The target here was an ABM domain-containing protein from Alphaproteobacteria, and the chain that was modelled may be only one domain of it. The sequence of the target: MVVVVFEFIVNKNRDKDYFLEVEKLQNEIENAKGFISVARFVNKSTPGYYVSISSWEDEESVNRWHKNSKHIIAQNLGKKEIFSSFRIRVANVIRDYSDKKPREE

The binder was an antibody Fv, a heavy chain (HC) paired with a light chain (LC), and this was the starting design: VH: QVHLQQSGAELLRPGTSVKMSCKASGYNFKSSSMGWTKQRPGHGLEWIGDILFFFGVANYNEKFKGKATLTADKSSSTAYMQFSSLTSEDSAIYYCARGLQLFNDNYVMIYWGQGTSVTVSS VL: DIILTQDELSNPVTSGESVSISCRSSKSLLNDNGLNLLNWFLQRPGQSPQLLIYLASIRPSGVSDRFSGSGSGTDFTLEISRVKAEDVGVYYCQQIFEYPPTFGGGTKLEIK

Folding the sequences together gives this model.
Amino acid sequence: MVVVVFEFIVNKNRDKDYFLEVEKLQNEIENAKGFISVARFVNKSTPGYYVSISSWEDEESVNRWHKNSKHIIAQNLGKKEIFSSFRIRVANVIRDYSDKKPREE
Amino acid sequence: QVHLQQSGAELLRPGTSVKMSCKASGYNFKSSSMGWTKQRPGHGLEWIGDILFFFGVANYNEKFKGKATLTADKSSSTAYMQFSSLTSEDSAIYYCARGLQLFNDNYVMIYWGQGTSVTVSS
Amino acid sequence: DIILTQDELSNPVTSGESVSISCRSSKSLLNDNGLNLLNWFLQRPGQSPQLLIYLASIRPSGVSDRFSGSGSGTDFTLEISRVKAEDVGVYYCQQIFEYPPTFGGGTKLEIK
């Protein structure tokens, strides 16, 4: 399992533009092979500071998604200056456990 | 295609209980919620509560606490709502709906089931 | 709870006309991010609700561009251009600003 952590700062009054672009890609990501889930959060004390955490079956799935959508995402979000800053981390899950399933080795 | 299939219509007596189901299909199950809404014939819509699939955590409108119980079975992709101590005011159409998380606890319901008609007769 | 008030349309609408549906909130729905946490739904006769607009003005994929939403704070409007027979039904606004989410009473659209 691979996790993508996307942190970003949305410019003042650009939050609607962000959600509009995400909505355009929603059907594609939900139907992307190997996509598991996404959760989105905003910082209560720092409006405009978002994080999305997505889970994928494997790195191939993430790479395929990035390749199929990277020009749309980069152009729409970057060229339109929706973000002032962002950071993306793609990580293999070393351990995955919860009170709902056993800890993996 | 995302699809929410709800259980069939129910005709019930006052004082009994009912358990409705909402089976989700056509999408990869994610850390999203399933919401439940009541609609009485000729009336508006009333939010009952929602449930987070992964954690099984339910949030309720205070009006329905003690009345409604929300559960989920991840293995069958099915959400359930149980109503207890039925009265004629519980006669309504009940919808399940899948939320898209915008951020935090702010969800928008984009996929709706067909509804379950509940009739409570004396 | 936040109360949403929707006015009734006074008359059935002529096909091809534009119509505006209002929604007023008992409390501002504008959050710290500058987002208005209001949604619009259409329920056609015998059908489930369908999302038309979210965050006051965003139209989800697959919804006709004849629908547009506007407003901020406590006053919101759904605009329907070139009204068609398929637009007949009840239009609901919904707030997701605070728990519990609440709906307006609905505005019925009829075609004459």
């Amino acid at each position: 399992m691979v996790v993508v952590v996307f942190e970003f700062i949305v410019n003042k009054n650009r939050d609607k533009d962000y959600f509009l672009e995400v909505e355009k890609l929603q059907n594609e990501i939900e139907n992307a092979k190997g996509f598991i889930s996404v959760a989105r959060f905003v910082n209560k004390s720092t409006p405009g500071y978002y994080v999305s955490i997505s889970s994928w079956e494997d790195e191939e799935s993430v790479n395929r998604w990035h390749k199929n959508s990277k020009h749309i995402i980069a152009q729409n979000l970057g060229k339109k200056e929706i973000f002032s800053s962002f950071r993306i981390r793609v990580a293999n899950v070393i351990r995955d456990y919860s009170d709902k399933k056993p800890r993996e080795e | 295609q995302v699809h929410l299939q709800q259980s069939g219509a129910e005709l019930l007596r006052p004082g009994t209980s009912v358990k409705m189901s909402c089976k989700a299909s056509g999408y990869n199950f994610k850390s999203s919620s399933m919401g439940w809404t009541k609609q009485r014939p000729g009336h508006g819509l009333e939010w009952i509560g929602d449930i987070l699939f992964f954690f099984g955590v339910a949030n309720y409108n205070e009006k329905f606490k003690g009345k409604a119980t929300l559960t989920a079975d991840k293995s069958s992709s099915t959400a359930y709502m149980q109503f207890s101590s039925l009265t004629s005011e519980d006669s309504a159409i009940y919808y399940c709906a899948r939320g898209l998380q915008l951020f935090n606890d702010n969800y928008v319901m984009i996929y709706w089931g067909q509804g379950t008609s509940v009739t409570v007769s004396s | 709870d936040i109360i949403l008030t929707q006015d009734e349309l006074s008359n059935p609408v002529t096909s091809g006309e534009s119509v505006s549906i209002s929604c007023r909130s008992s409390k501002s729905l504008l959050n710290d991010n500058g987002l208005n946490l209001l949604n619009w739904f259409l329920q056609r006769p015998g059908q489930s609700p369908q999302l038309l607009i979210y965050l006051a003005s965003i139209r989800p994929s697959g919804v006709s561009d004849r629908f547009s939403g506007s407003g901020s704070g406590t006053d919101f409007t759904l605009e329907i251009s070139r009204v068609k027979a398929e637009d007949v039904g009840v239009y609901y606004c919904q707030q997701i600003f605070e728990y519990p989410p609440t709906f307006g009473g609905g505005t019925k659209l009829e075609i004459k």

Residues are numbered straight along each chain. Binder residues carry an HC or LC tag, and untagged ones belong to the target. Everything that follows, structures and outcomes alike, was computed by a structure prediction model rather than measured, and may not reflect real binding.

The starting design sat across a helix (D15 to N31) and a neighboring strand (I36 to V42). CDR-H3 did much of the work: HC L102 and HC F103 packed on F19, with HC F103 also reaching F41, V42 and Y50, while HC Q101 and HC N104 hydrogen-bonded along the strand at R40 and V42. CDR-H1 lay over I36 and S37. The light chain covered the start of the helix, with LC L35 and LC L55 against F19 and LC N33 hydrogen-bonded to D15 and Y50.

The first mutant carried two substitutions in the middle of CDR-H3, HC L102P and HC F103G. So, this variant versus the starting design: it was predicted to bind weaker. P102 still packed on F19 and added V22, but G103 merely grazed R40, F41 and V42, and HC Q101 lost its contacts with R40. The likely reason was that glycine has no side chain to fill the space the phenylalanine had occupied, though the proline came along with it.

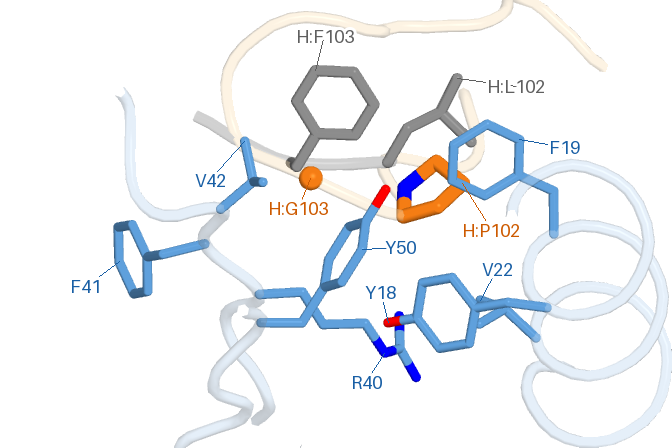
HC L102P and HC F103G beside target residues F19, V22, R40, F41, V42 and Y50, with the old side chains in gray, the new ones in orange and the target in blue. Here and below, any dashes link polar atoms that lie close in one sampled model; the description keeps to bonds found in a majority of the models.

Next came HC I110L, late in CDR-H3, with LC N33Q in CDR-L1. Binding to the target under this pair was predicted to be improved, so both were carried forward. LC N33 had hydrogen-bonded to D15 and Y50 and packed on P47. Q33 gave up those two hydrogen bonds, kept P47, added V42, and hydrogen-bonded to the backbone of G48. HC L110 made only light contact with E23, where isoleucine had made none. Glutamine's extra length may have helped, but the two changes were not separated.

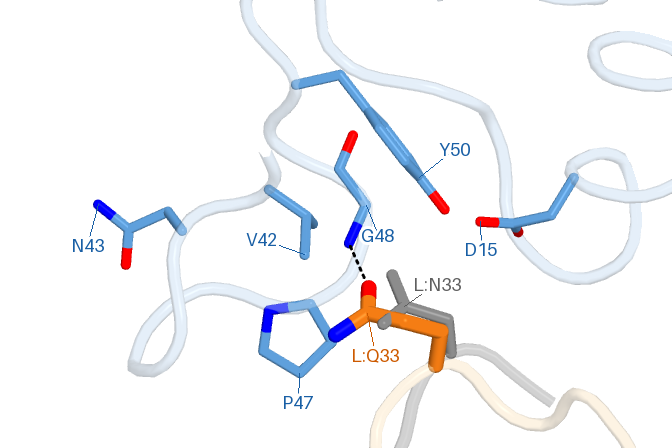
LC N33Q beside target residues D15, V42, P47, G48 and Y50.

The third mutant paired HC N104D with HC Y111W, both in CDR-H3. Applied to this binder, they were expected to yield a binder equivalent to the running best, which stayed as it was. D104 kept both of its predecessor's hydrogen bonds, one between backbones at R40 and one from its side chain to the backbone of V42. HC Y111 had hydrogen-bonded to N27, and W111 only brushed it. Aspartate is close to asparagine in size and still polar, which probably explains why it fit.

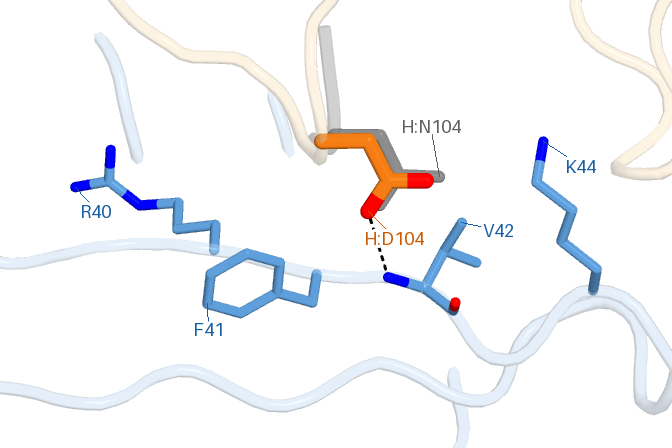
HC N104D beside target residues R40, F41, V42 and K44.

Then three substitutions arrived together: HC G26R, HC Y111L and LC L55I. Their combined effect on binding was predicted to be neutral, and none was kept. R26 touched N31 as faintly as the glycine had. L111 lost the hydrogen bond to N27. LC I55, in CDR-L2, stayed packed on F19 and added K16, as might be expected when one greasy side chain replaces another of the same size.

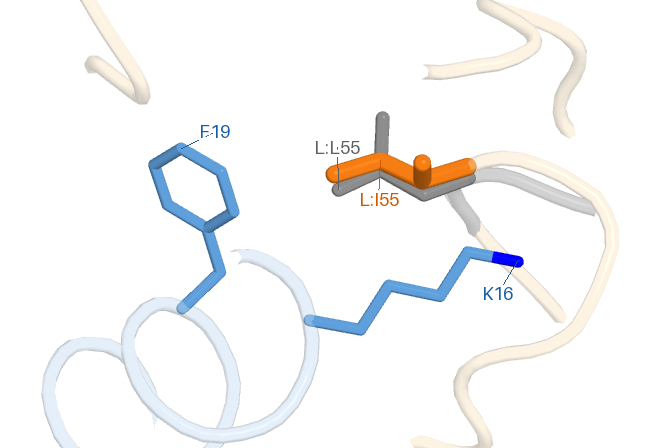
LC L55I beside target residues K16 and F19.

HC N104G and LC L35H followed. A note on that pair: it was predicted to weaken affinity for the target, and the running best stood. G104 kept the backbone pairing with R40 but, having no side chain, lost the hydrogen bond to V42. LC H35 still packed on F19 and now hydrogen-bonded to D15. The loss at V42 may account for the drop, but the histidine can't be cleared.

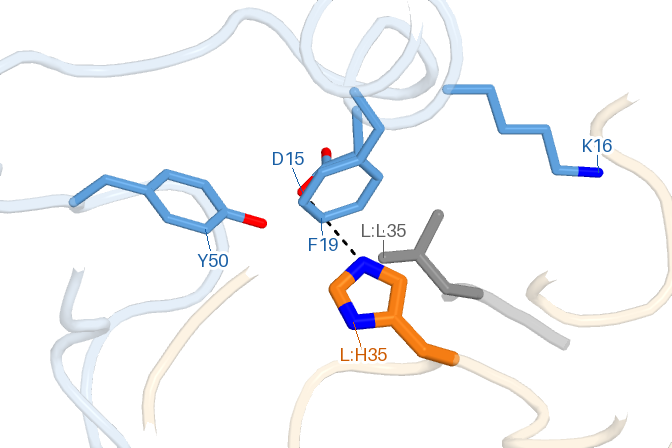
LC L35H beside target residues D15, K16, F19 and Y50.

Another mutant trimmed two polar contacts to the helix with HC R98M and HC Y111A. With both in place, binding to the target was predicted to be about the same as for the running best, which did not change. HC R98 had formed a salt bridge with E30, and HC Y111 a hydrogen bond to N27. M98 and A111 made no steady contact at all. Perhaps these polar links, lying at the edge of the interface, cost about as much to form as they returned.

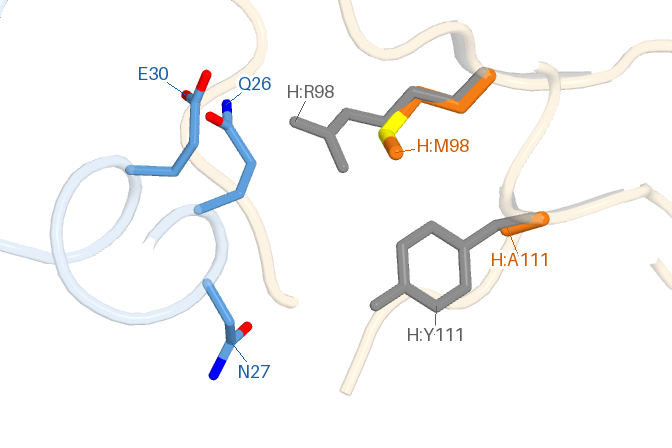
HC R98M and HC Y111A beside target residues Q26, N27 and E30.

Three CDR-H3 substitutions came next: HC G99A, HC F103Y and HC N104G. So, this variant versus the running best: it was predicted to bind weaker, and it was dropped. Y103 packed on the same four residues as phenylalanine, F19, F41, V42 and Y50, and position 99 touched nothing either way. G104 again lacked the hydrogen bond to the backbone of V42. That missing side chain was the plainest difference, although tyrosine's added hydroxyl could have hurt as well.

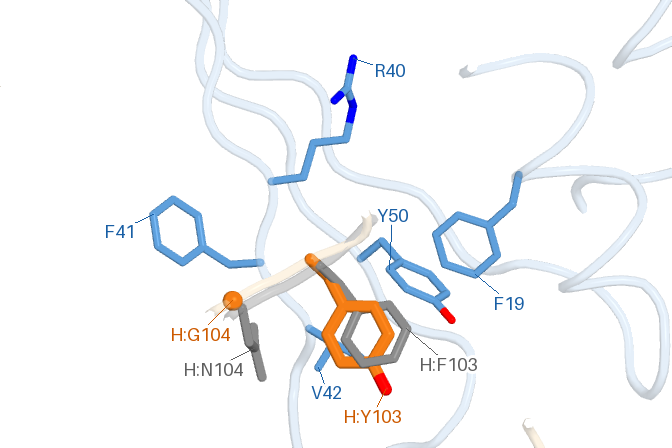
HC F103Y and HC N104G beside target residues F19, R40, F41, V42 and Y50.

HC Y27W, in CDR-H1, was then combined with HC N104M. Binding to the target under this pair was predicted to be badly impaired, and the running best was retained. W27 shifted its packing from E30 to N31. M104 held the backbone pairing with R40 and packed on V42 and K44, but it could not replace the side-chain hydrogen bond to V42. Methionine is greasy where asparagine was polar, a probable part of the trouble, with the tryptophan's share unknown.

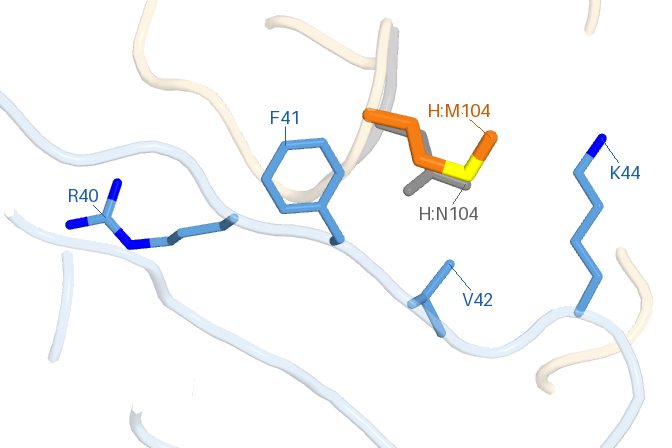
HC N104M beside target residues R40, F41, V42 and K44.

HC S31F and HC L102Y were tried as a pair. Applied to this binder, they were predicted to yield a much looser binder of the target, so neither was adopted. On paper the contacts looked healthy: F31 packed on I36 as well as S37, and Y102 still packed on F19. The only listed loss was LC Y54's packing on E23. Two bulkier side chains may have crowded the interface, but the contacts themselves don't show why the drop was so large.

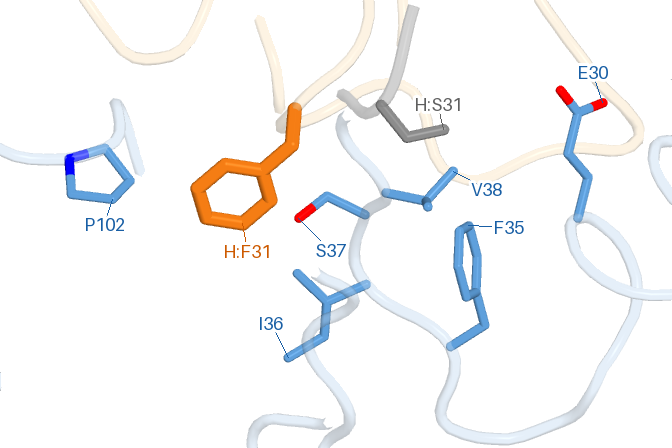
HC S31F beside target residues E30, F35, I36, S37 and V38.

Tyrosine at HC 102 came back with different partners, as HC S31H, HC R98Y and HC L102Y. The effect of this trio on binding was predicted to be strongly negative, and the running best held. The model did not settle on a dependable placement for this complex, so there were no new contacts to compare. What was at stake was the packing of HC S31 on S37, the salt bridge from HC R98 to E30, and the packing of HC L102 on F19.

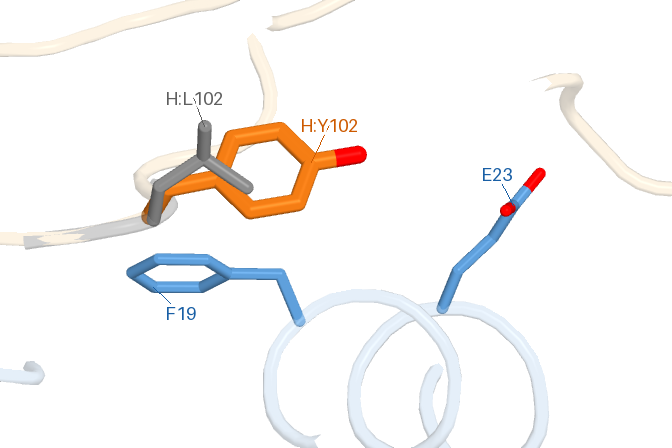
HC L102Y beside target residues F19 and E23.

The following mutant joined HC F54L, in CDR-H2, to LC Q33N, which restored the original asparagine. A note on these two: they were predicted to leave affinity for the target as it was, and the running best was unchanged. L54 packed on S37, where phenylalanine had packed on K101. LC N33 kept V42 but lost P47 and the hydrogen bond to the backbone of G48. Asparagine's shorter reach fits that loss, which evidently cost little in this pairing.

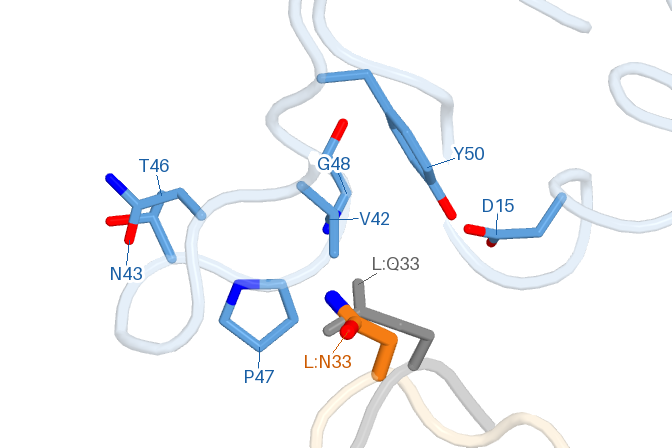
LC Q33N beside target residues D15, V42, P47, G48 and Y50.

HC F103L and HC L110V shortened two CDR-H3 side chains at once. With them in place, binding to the target was predicted to be far weaker than for the running best, which was kept. Again the model gave no trustworthy pose. HC F103 had spanned F19, F41, V42 and Y50, whereas HC L110 had hardly met E23. Leucine is smaller and has no aromatic ring, so it may have left that broad contact underfilled.

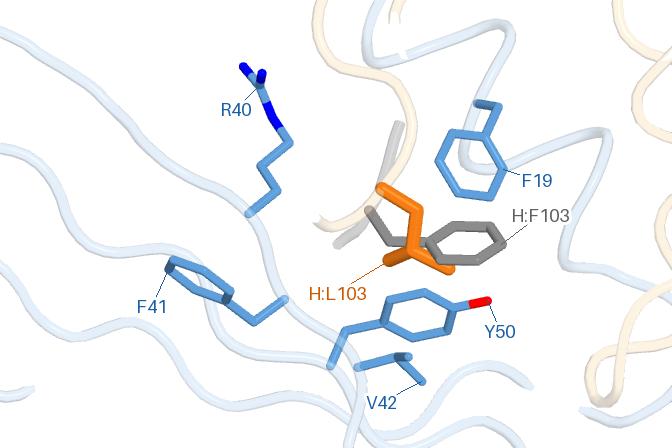
HC F103L beside target residues F19, R40, F41, V42 and Y50.

Position 103 was then enlarged, in a mutant with HC G26A, HC R98Y and HC F103W. So, this variant versus the running best: they were predicted to bind the same, and nothing was carried forward. W103 kept F19, F41 and V42 but let go of Y50. Y98 exchanged the salt bridge for hydrogen bonds to Q26 and E30, while A26 still just touched N31. A large aromatic ring apparently remained acceptable against this greasy patch.

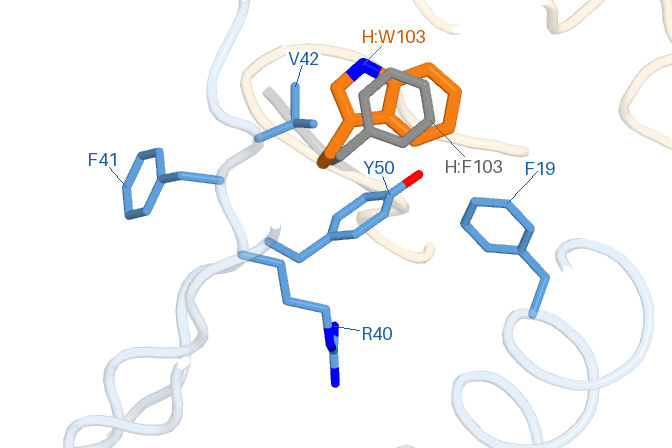
HC F103W beside target residues F19, R40, F41, V42 and Y50.

HC G56L, HC N106V and LC L35F made up the next mutant. Binding to the target under these three was predicted to be improved, and all of them joined the running best. HC L56 and HC V106 made no steady target contact, nor had the residues they replaced. LC F35 packed on D15 and F19, just as leucine had, and LC Y54 now hydrogen-bonded to E23. Ring against ring at F19 may have helped, but the trio was never split.

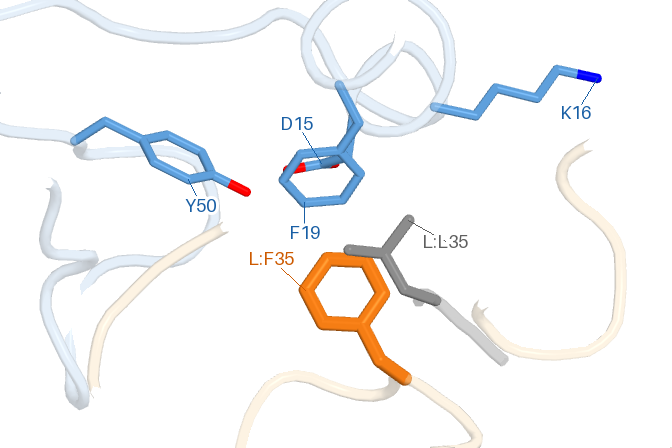
LC L35F beside target residues D15, K16, F19 and Y50.

On that new background came HC Y27N and HC F54R. Applied to this binder, they were predicted to yield a tighter binder of the target, and both were carried forward. Y27 had packed on E30, while N27 hydrogen-bonded to N31. R54 only skimmed S37, V38 and A39, where phenylalanine had packed on S37. Nearby, HC S31 now packed on V38, and HC Y111 regained its hydrogen bond to N27. A small polar side chain plausibly suited polar N31, though the arginine's part remained open.

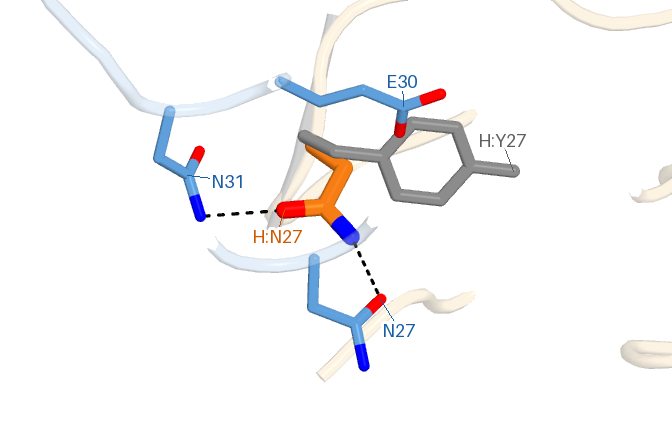
HC Y27N beside target residues N27, E30 and N31.

HC K30T and HC A58S were tested against that updated design. Their effect on binding was predicted to be neutral, so the running best stayed put. HC K30 had hydrogen-bonded to the backbone of F35 and packed on F35 and I36. T30, being shorter, lost that packing but hydrogen-bonded to the backbone of I36, and HC N28 picked up the backbone of F35. S58 touched nothing, like the alanine before it. The exchange of contacts probably balanced out.

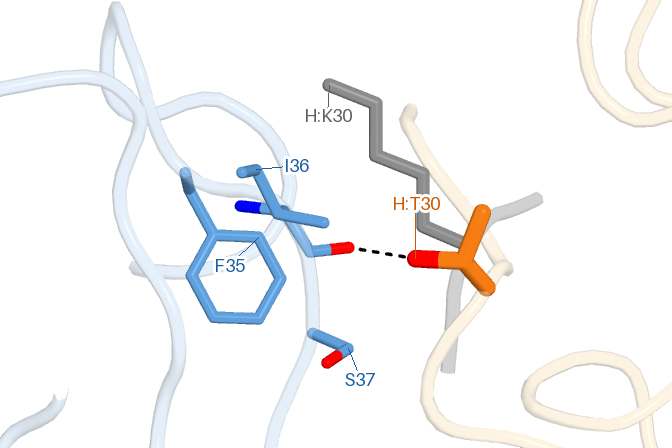
HC K30T beside target residues F35, I36 and S37.

Three greasy residues were then made polar, with HC L100R, HC L102R and LC I58Q. A note on this trio: it was predicted to weaken affinity for the target severely, and the running best survived. HC L100 had packed on V22, E23 and Q26, HC L102 on F19, and LC I58 on K16, F19 and L20. No reliable pose emerged for the mutant. Putting two positive charges and an amide where greasy side chains had packed was a likely cause, with the shares unresolved.

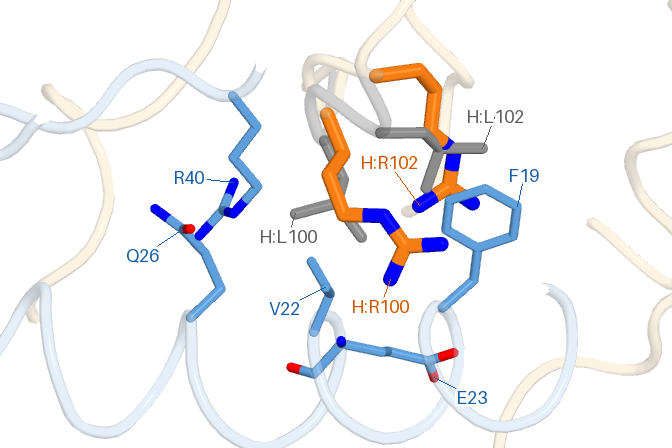
HC L100R and HC L102R, laid onto the earlier design's pose, beside target residues F19, V22, E23, Q26 and R40.

The overall best was therefore the design that gained HC Y27N and HC F54R. It also carried HC G56L, HC N106V, HC I110L, LC N33Q and LC L35F, and it was predicted to bind far better than the starting design. Its full sequence: VH: QVHLQQSGAELLRPGTSVKMSCKASGNNFKSSSMGWTKQRPGHGLEWIGDILFRFLVANYNEKFKGKATLTADKSSSTAYMQFSSLTSEDSAIYYCARGLQLFNDVYVMLYWGQGTSVTVSS VL: DIILTQDELSNPVTSGESVSISCRSSKSLLNDQGFNLLNWFLQRPGQSPQLLIYLASIRPSGVSDRFSGSGSGTDFTLEISRVKAEDVGVYYCQQIFEYPPTFGGGTKLEIK

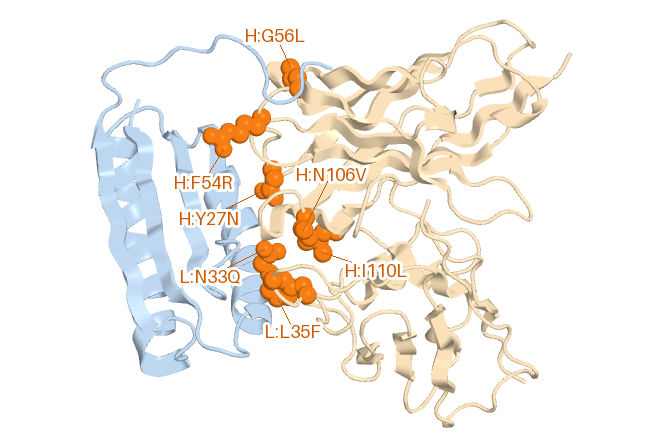
The whole final complex, with the target in pale blue, the binder in pale orange, and the side chains that differ from the start as orange spheres.

So what did this target want from a binder, as far as the predictions go? They favored a greasy center built around F19. HC 103 called for a large aromatic: phenylalanine was best supported and tryptophan was tolerated, while the mutants with glycine or leucine there did worse. HC 102 was best left as leucine, since every mutant with proline, tyrosine or arginine there lost ground, always in company. Keeping HC L100 and LC I58 greasy looked prudent, and phenylalanine at LC 35 looked promising, though each was tested only in combination.

Beside that center, HC 104 needed a small polar side chain that could hydrogen-bond to the backbone of V42. Asparagine and aspartate served, whereas the mutants with glycine or methionine were weaker. Asparagine at HC 27 came with a gain and tryptophan with a large loss, both alongside other changes.

The rim was forgiving. HC 111 accepted tryptophan, leucine or alanine, HC 98 accepted methionine or tyrosine, and HC 30 accepted threonine, all without a predicted change. The things to avoid were shrinking HC F103, losing the polar side chain at HC 104, and placing charge in the greasy center. Bulk at HC 31 deserved caution too, although it was only ever tried together with tyrosine at HC 102.